Nanobody recognition of the ribonuclease P protein from Geobacillus

The ribonuclease P protein component from Geobacillus sp. poses a problem of mixed chemistry. At the site considered here, aromatic and aliphatic side chains from helix and strand lie among amides, hydroxyls and positive charges. A binder must cover the nonpolar surface while compensating any polar group it shields from water.

Target sequence: MKKKYRIKKNKEFQEVFQRGTSMANRQFVIYMLDRPEQPYFRIGLSVSKKLGKAVVRNRIKRYIRQVFLEMKDDIMPQKDYVIIARLPVAEMTYFEVKKSLLHVLRKAGALKRDIK

Starting nanobody sequence: EVQLVESGGGLVQPGGSLRLSCAASRFLFGLHDMYWVRQAPGKGLEWVSQISADGGTTKYPDSVKGRFTISRDNAKNTLYLQMNSLRPEDTAVYYCAADVLGTGPDSITPEHFYRGQGTLVTVSS

Predicted complex (target, then binder):
């Protein structure tokens, strides 16, 4: 995933948390902040040590990044997203992660169109 | 905008007790692990307690274990710290904090934790 799609500064990460709107399902909490002058979205990931060792946490991060990459044209641009993985994600497959992320993004109004 | 507002600080004699409160608003408080951290004069930030989102797990460093108790009321979006047997070295500004980056207590920096303005606790005779 190209660096332009990543929130680079921890201050920007905190701004999304502080000023953004939120949505959650059983697997993810997301915070979203509008960035009207940004022609694309960016993501920041929070995967706590309580979800597992580094191998598990890195796999979760790869799955989340891959979902956003695959759905790049379907996810609303001009936003920063902070994605917080909840404990059940530690045992999920890629397909389960994708299904859950699309569910919470849809609930948040962050998908450009209905996707099945 | 998210707000964390600490209260309950003040001047207390050694051996005394204080209860700190933190009112949280405008975020999903019940879904976040919460911390109390402190900053003594001229020193860096030190974590002094941690509580899981559901309140079921608490942790303390050895410096306060047995004297401090963290708790939360998710219905009221409020975090608490009961401090007993206070010592002069407990003098600090105490902050309510959320671990936004998921880094845990090993990396207590302003970039990793969102925190309030703090409440001053002074332990002096």
């Amino acid at each position: 995933m190209k660096k332009k799609y990543r929130i680079k500064k921890n201050k920007e990460f905190q701004e999304v948390f502080q000023r953004g709107t939120s949505m959650a399902n059983r697997q993810f909490v997301i915070y979203m902040l509008d960035r009207p002058e940004q022609p694309y979205f960016r993501i920041g990931l929070s995967v706590s040590k309580k979800l597992g060792k580094a191998v598990v946490r890195n796999r979760i991060k790869r799955y989340i990044r891959q979902v956003f990459l695959e759905m790049k044209d379907d996810i609303m641009p001009q936003k920063d997203y902070v994605i917080i993985a909840r404990l059940p994600v530690a045992e999920m497959t890629y397909f389960e992660v994708k299904k859950s992320l699309l569910h919470v993004l849809r609930k948040a109004g962050a998908l450009k169109r209905d996707i099945k | 905008e998210v707000q964390l507002v600490e209260s309950g600080g003040g001047l207390v004699q050694p051996g005394g007790s204080l209860r700190l409160s933190c009112a949280a608003s405008r975020f999903l408080f019940g879904l976040h692990d919460m911390y109390w951290v402190r900053q003594a004069p001229g020193k860096g930030l030190e974590w002094v307690s941690q509580i899981s989102a559901d309140g079921g797990t608490t942790k303390y460093p050895d410096s306060v274990k047995g004297r401090f108790t963290i708790s939360r009321d998710n219905a009221k979006n409020t975090l608490y710290l009961q401090m007993n047997s206070l010592r002069p070295e407990d003098t600090a500004v105490y902050y309510c904090a959320a671990d936004v980056l998921g880094t845990g207590p090993d990396s207590i920096t302003p970039e990793h934790f969102y925190r309030g303005q703090g409440t001053l606790v002074t332990v002096s005779s």

All structures and binding effects here are computed predictions, and experiments might show otherwise. Numbering is sequential along each chain and follows no antibody scheme.

The starting binder relies mainly on two loops. CDR1 lies against target Phe17, Ser22, Val29 and Tyr31, while CDR3 meets the target's helix from Asn10 to Gln18 and reaches its Ser46 and Lys49. Each variant is made from the best design so far and compared with it, and its edits carry forward only if it ranks higher.

1. L31M and H32W alter neighbors in CDR1, where Leu31 touches target Val29, and His32 rests against target Phe17 and Tyr31, hydrogen-bonding to the latter. In the model, these edits render the binder far less sticky toward the target. No reliable binding arrangement emerges. The indole may be too large for the histidine's place, although the two edits cannot be judged separately.

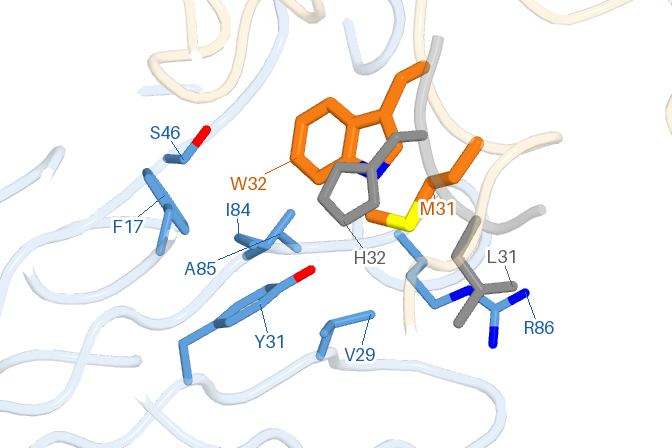
H32W and L31M are shown with old side chains in gray, new ones in orange, and target residues, including Phe17, Val29 and Tyr31, in blue. Throughout, dashed lines are the polar contacts of just the one model drawn; some don't hold up in repeat predictions, and the text doesn't count them.

2. L28E and D106I add one charge and remove another. Binder Leu28 touches target Ser22 and hydrogen-bonds through its backbone to target Tyr31, while binder Asp106 forms a salt bridge with target Lys49. The variant is predicted to rank far below the best design so far. Its placement is uncertain, but desolvating the glutamate or losing the ion pair could be responsible.

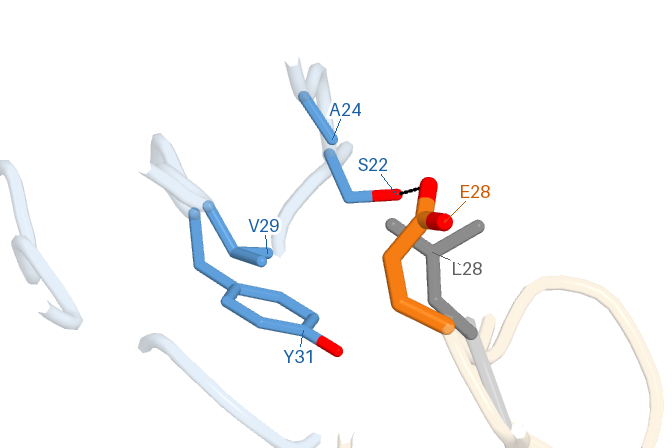
L28E is shown with target Ser22, Ala24, Val29 and Tyr31.

3. L28I reshapes the leucine beside target Ser22, and G102D replaces a glycine whose backbone hydrogen-bonds to target Ser46. Following these edits, predicted binding is greatly reduced. The model cannot place the binder with confidence. Branching near the main chain, or adding a side chain to glycine, might disturb the backbone hydrogen bonds.

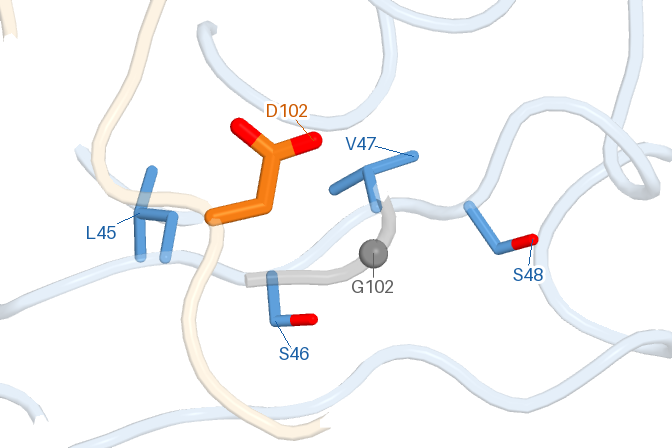
G102D is laid onto the earlier design's pose, beside target Leu45, Ser46, Val47 and Ser48.

4. L28I is now paired with L101F, which enlarges a CDR3 leucine lying against target Asn10 and Phe13. When these edits are introduced, the modelled complex is much weaker. Its geometry is unresolved. A rigid ring may fit poorly in the leucine's space, but L28I, shared with the previous variant, is equally suspect.

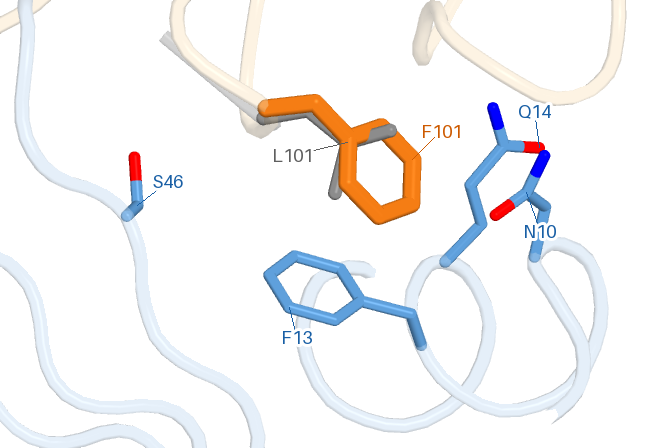
L101F is shown with target Asn10, Phe13, Gln14 and Ser46.

5. E111S and Y114Q change the end of CDR3. Binder Glu111 touches target Asn10 and makes a backbone hydrogen bond to target Gln14, while binder Tyr114 covers target Phe17 and Gln18. This variant's engagement with the target is expected to fade sharply. No dependable contacts can be assigned, though losing aromatic cover over the target's helix is a plausible cost.

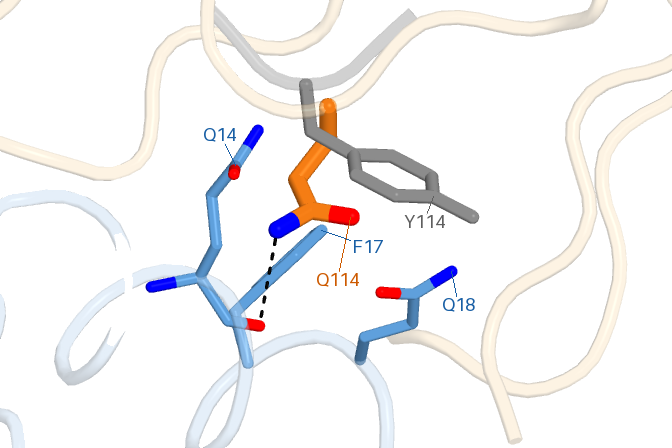
Y114Q is shown with target Gln14, Phe17 and Gln18.

6. L28T puts a small polar residue beside target Ser22. V100I extends a valine that contacts target Phe13 and Phe17 and hydrogen-bonds through its backbone to target Ser46. For this binder, computed association is strongly disfavored relative to the best design so far. The model settles on no clear complex. Every replacement of binder Leu28 so far accompanies a large loss, suggesting that its shape matters.

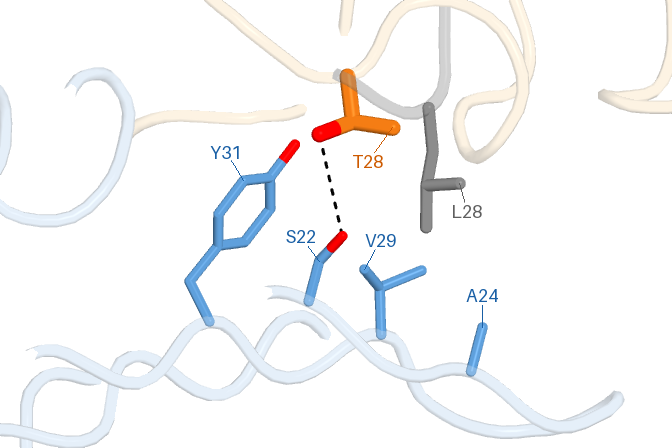
L28T is shown with target Ser22, Ala24, Val29 and Tyr31.

7. V100I, facing the same two target phenylalanines, is combined with T103D, at a threonine that only grazes target Lys49. In the model, the pair leaves the binder about as sticky as before, and neither edit is kept. Binder Ile100 retains the valine's contacts and adds target Gln14, while binder Asp103 brushes target Val47, Lys49 and Lys61 without forming a salt bridge. Isoleucine appears tolerated, which points toward L28T as the previous variant's liability.

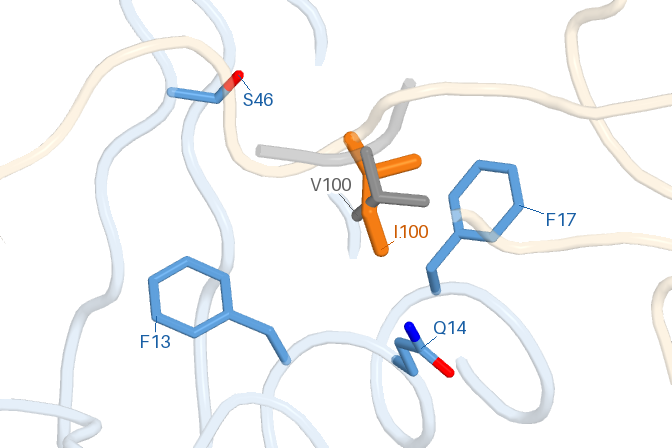
V100I is shown with target Phe13, Gln14, Phe17 and Ser46.

8. F27Y and L101Y place tyrosines where binder Phe27 meets target Phe17 and binder Leu101 meets target Asn10 and Phe13. The prediction ranks this binder far below the best design so far. No trustworthy orientation is found. Either new hydroxyl might be buried without a partner, or the ring at position 101 might be too bulky.

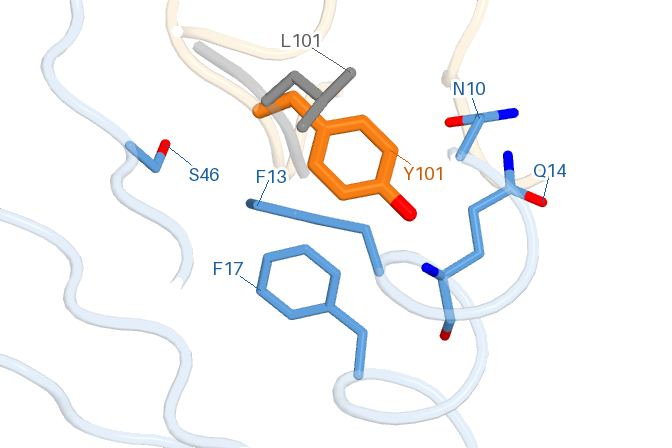
L101Y is shown with target Asn10, Phe13, Gln14, Phe17 and Ser46.

9. L31M replaces the leucine against target Val29, and H112N replaces a histidine hydrogen-bonded to target Asn10. Following these edits, predicted binding is enhanced, and both carry forward. Binder Met31 touches target Val29 and also reaches target Arg86, while binder Asn112 preserves the hydrogen bond. The longer, flexible methionine may follow this surface more closely, though either edit could supply the gain. H32W now seems the likelier liability in the first variant.

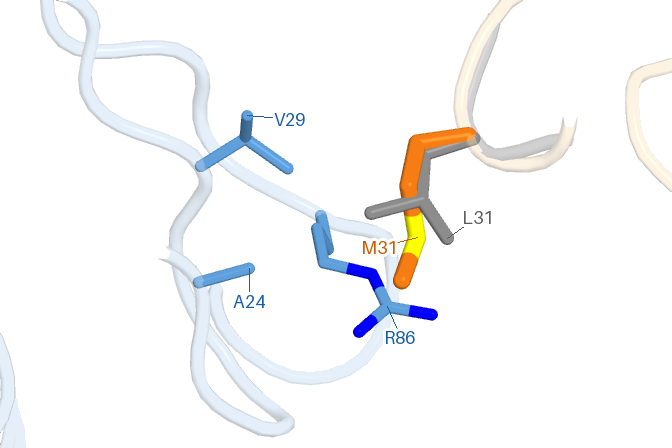
L31M is shown with target Ala24, Val29 and Arg86.

10. L28V and L101S shorten two leucines. Binder Leu28 lies against target Ser22, and binder Leu101, still touching target Asn10 and Phe13, now also makes a backbone hydrogen bond to target Ser46. With these edits introduced, the modelled complex is much weaker. Its structure is uncertain, but both smaller side chains probably give up useful nonpolar contact.

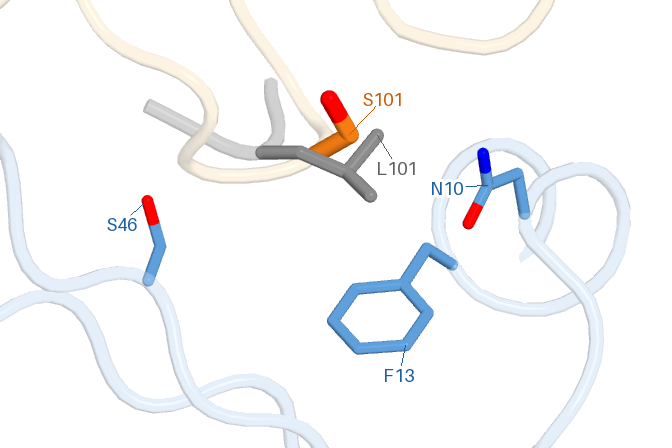
L101S is laid onto the earlier design's pose, beside target Asn10, Phe13 and Ser46.

11. V100E and N112E put carboxylates in place of the valine against target Phe13 and Phe17 and the asparagine bonded to target Asn10. The variant's engagement is expected to fall steeply. No convincing complex results. Although the target is rich in basic residues, binder position 100 faces aromatic rings, which would probably compensate poorly for burying a negative charge.

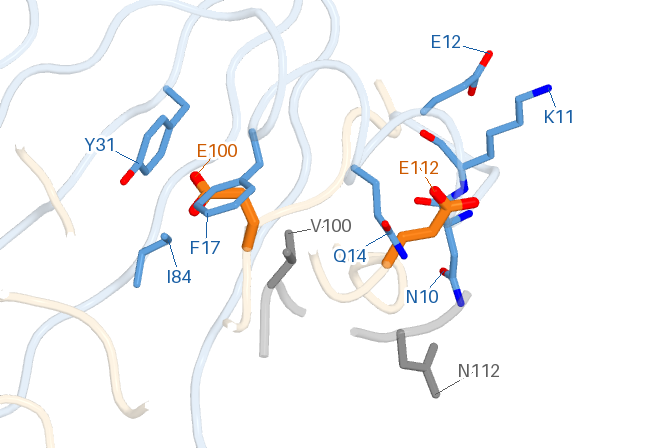
V100E and N112E are laid onto the earlier design's pose, near target Asn10, Lys11, Gln14, Phe17 and Tyr31.

12. F27I removes a ring that now contacts both Phe17 and Tyr31 of the target, and L101W enlarges the leucine against target Asn10 and Phe13. For the binder carrying both, predicted association is heavily disfavored relative to the best design so far. The binding mode is undefined. Lost aromatic contact at position 27 and crowding at position 101 are both reasonable explanations.

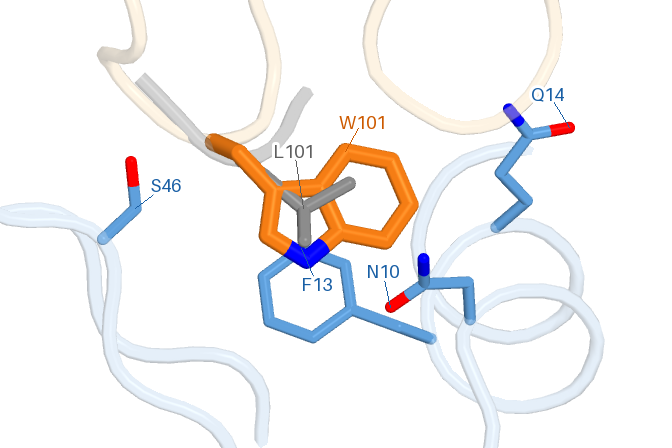
L101W is shown with target Asn10, Phe13, Gln14 and Ser46.

13. V100I adds a carbon against target Phe13 and Phe17, while E111D shortens a residue whose backbone hydrogen-bonds to target Gln14. In the model, these edits make the binder stickier, and both are kept. Each new residue has the same partners as its predecessor, so the contacts do not explain the gain. Since V100I gave no net benefit alongside T103D, it cannot simply take the credit here.

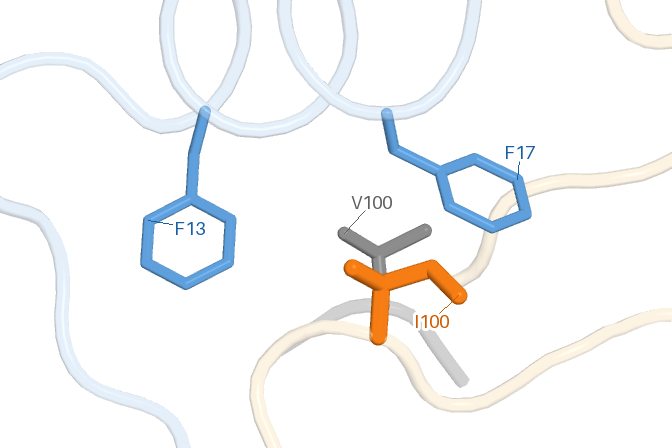
V100I is shown with target Phe13 and Phe17.

14. T103V removes the hydroxyl from the threonine grazing target Lys49, and N112T replaces the asparagine hydrogen-bonded to target Asn10. This binder is predicted to rank above the best design so far, and both edits carry forward. Binder Val103 still only grazes the lysine, and binder Thr112 trades the hydrogen bond for faint contact with target Asn10 and Gln14. Binder Pro110 also loses its backbone bond to target Gln14. These contacts leave the improvement unexplained, though loop shape or easier desolvation might contribute.

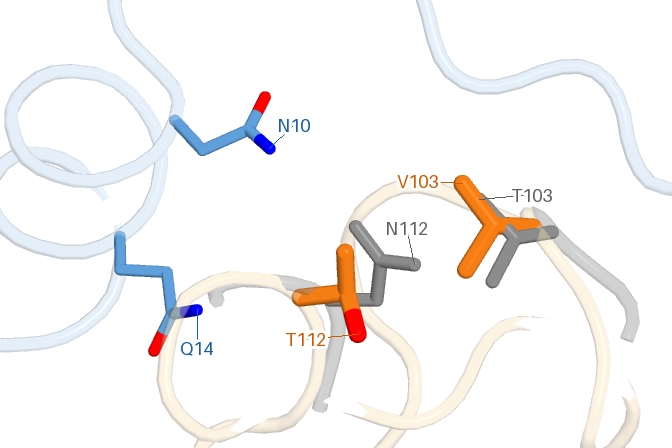
N112T and T103V are shown with target Asn10 and Gln14.

15. M31L and H32I alter the methionine now spanning target Ala24, Val29 and Arg86 and the histidine that touches and hydrogen-bonds to target Tyr31. Following these edits, computed binding is greatly reduced. Binder Leu31 reaches only target Val29, and binder Ile32 merely brushes target Ile84. Binder Pro110 regains its bond, but binder Phe27 and Leu28 lose their links to target Tyr31, and binder Leu101 its bond to target Ser46. The spread of losses suggests that the replaced pair helps seat both loops.

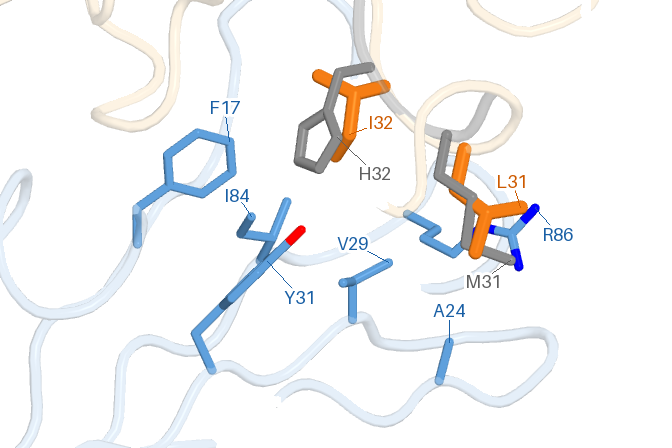
M31L and H32I are shown with target Ala24, Val29, Tyr31, Ile84 and Arg86.

16. F113Y adds a hydroxyl to a ring in marginal contact with target Gln14, and Y114Q replaces the tyrosine over target Phe17 and Gln18. When both are introduced, the predicted complex is weaker. Binder Tyr113 stays marginal. Binder Gln114 touches target Phe17 and hydrogen-bonds to target Gln18, which also gains a backbone bond from binder Val2. The added bonds, which compete with water, may be worth less than the lost aromatic face.

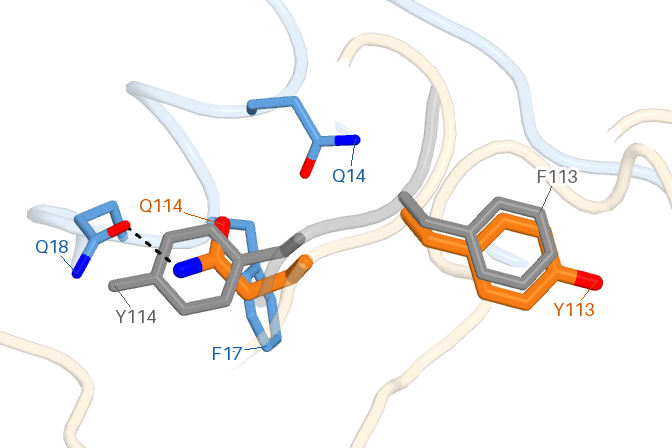
Y114Q and F113Y are shown with target Gln14, Phe17 and Gln18.

17. H32Y and I100Y replace the histidine bonded to target Tyr31 and the isoleucine against target Phe13 and Phe17. The variant's modelled engagement fades severely. The binder has no well-defined position on the target. Two larger rings may overfill the space, so an aromatic target surface need not call for more aromatic partners.

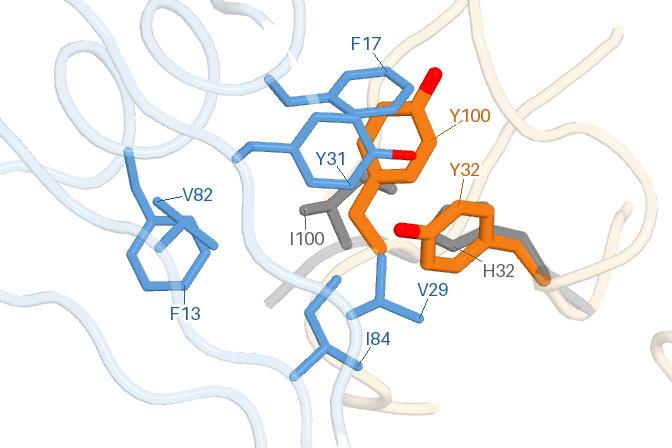
I100Y and H32Y are laid onto the earlier design's pose, near target Phe13, Phe17, Tyr31 and Ile84.

18. L28R replaces the leucine that touches target Ser22 and bonds through its backbone to target Tyr31, while V103W enlarges the valine near target Lys49. For this binder, predicted association is strongly disfavored relative to the best design so far. Binder Arg28 keeps those contacts, hydrogen-bonds to the side chain and backbone of target Ser22, and reaches target Met23. Binder Trp103 only skims target Asn10 and Lys49. Binder Pro110 regains its bond, but binder Phe27 loses contact with target Tyr31. The contacts alone hardly explain so large a loss, and placing another positive charge against a basic protein may contribute.

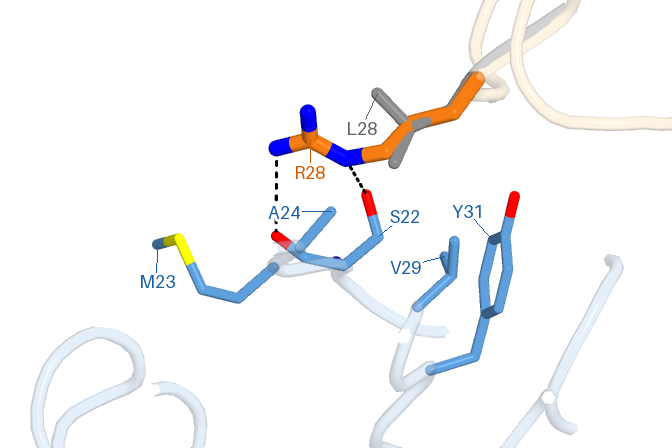
L28R is shown with target Ser22, Met23, Ala24, Val29 and Tyr31.

The best design overall is variant 14, which differs from the start by L31M, V100I, T103V, E111D and H112T. It is predicted to bind far better than the starting nanobody, and its interface is modelled with confidence.

Final nanobody sequence: EVQLVESGGGLVQPGGSLRLSCAASRFLFGMHDMYWVRQAPGKGLEWVSQISADGGTTKYPDSVKGRFTISRDNAKNTLYLQMNSLRPEDTAVYYCAADILGVGPDSITPDTFYRGQGTLVTVSS

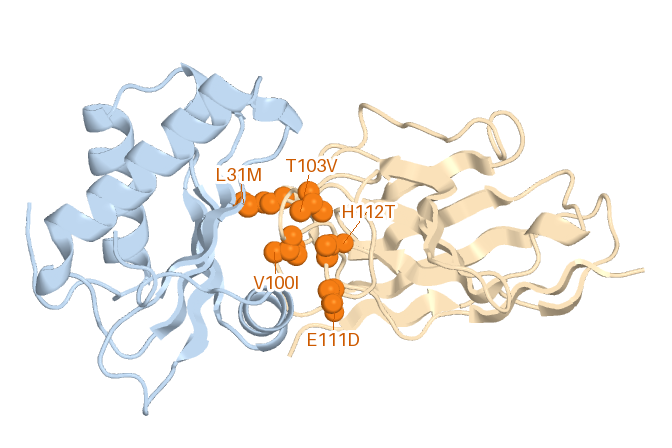
The whole final complex is shown with the target in pale blue, the binder in pale orange, and side chains that differ from the start as orange spheres.

The predictions favor a binder that closely covers target Phe13, Phe17 and Tyr31 with side chains of matching size. On the binder, this means aromatic rings at Phe27 and Tyr114, medium-sized aliphatic groups at Leu28, Ile100 and Leu101, and a compact hydrogen-bonding ring at His32. A flexible Met31 extends the cover across target Ala24, Val29 and Arg86. Because the edits come in pairs, these individual preferences remain inferences.

Much of the polar recognition uses the binder's backbone: positions 100 to 102 bond to target Ser46, position 28 to target Tyr31, position 111 to target Gln14, and position 2 to target Gln18. Binder Glu1 and Asp33 form salt bridges with target Arg19 and Lys50, respectively, although no variant tests them. At the lightly engaged binder positions 103 and 112, the favored combination is a compact valine and threonine.

The predictions disfavor variants that put larger rings at binder positions 32, 100 or 101, place a charge against the target's phenylalanines, replace Leu28, shorten Leu101, or remove the rings at positions 27 and 114. They favor preserving the fitted nonpolar core and its backbone hydrogen bonds over trading part of that core for extra polar contacts.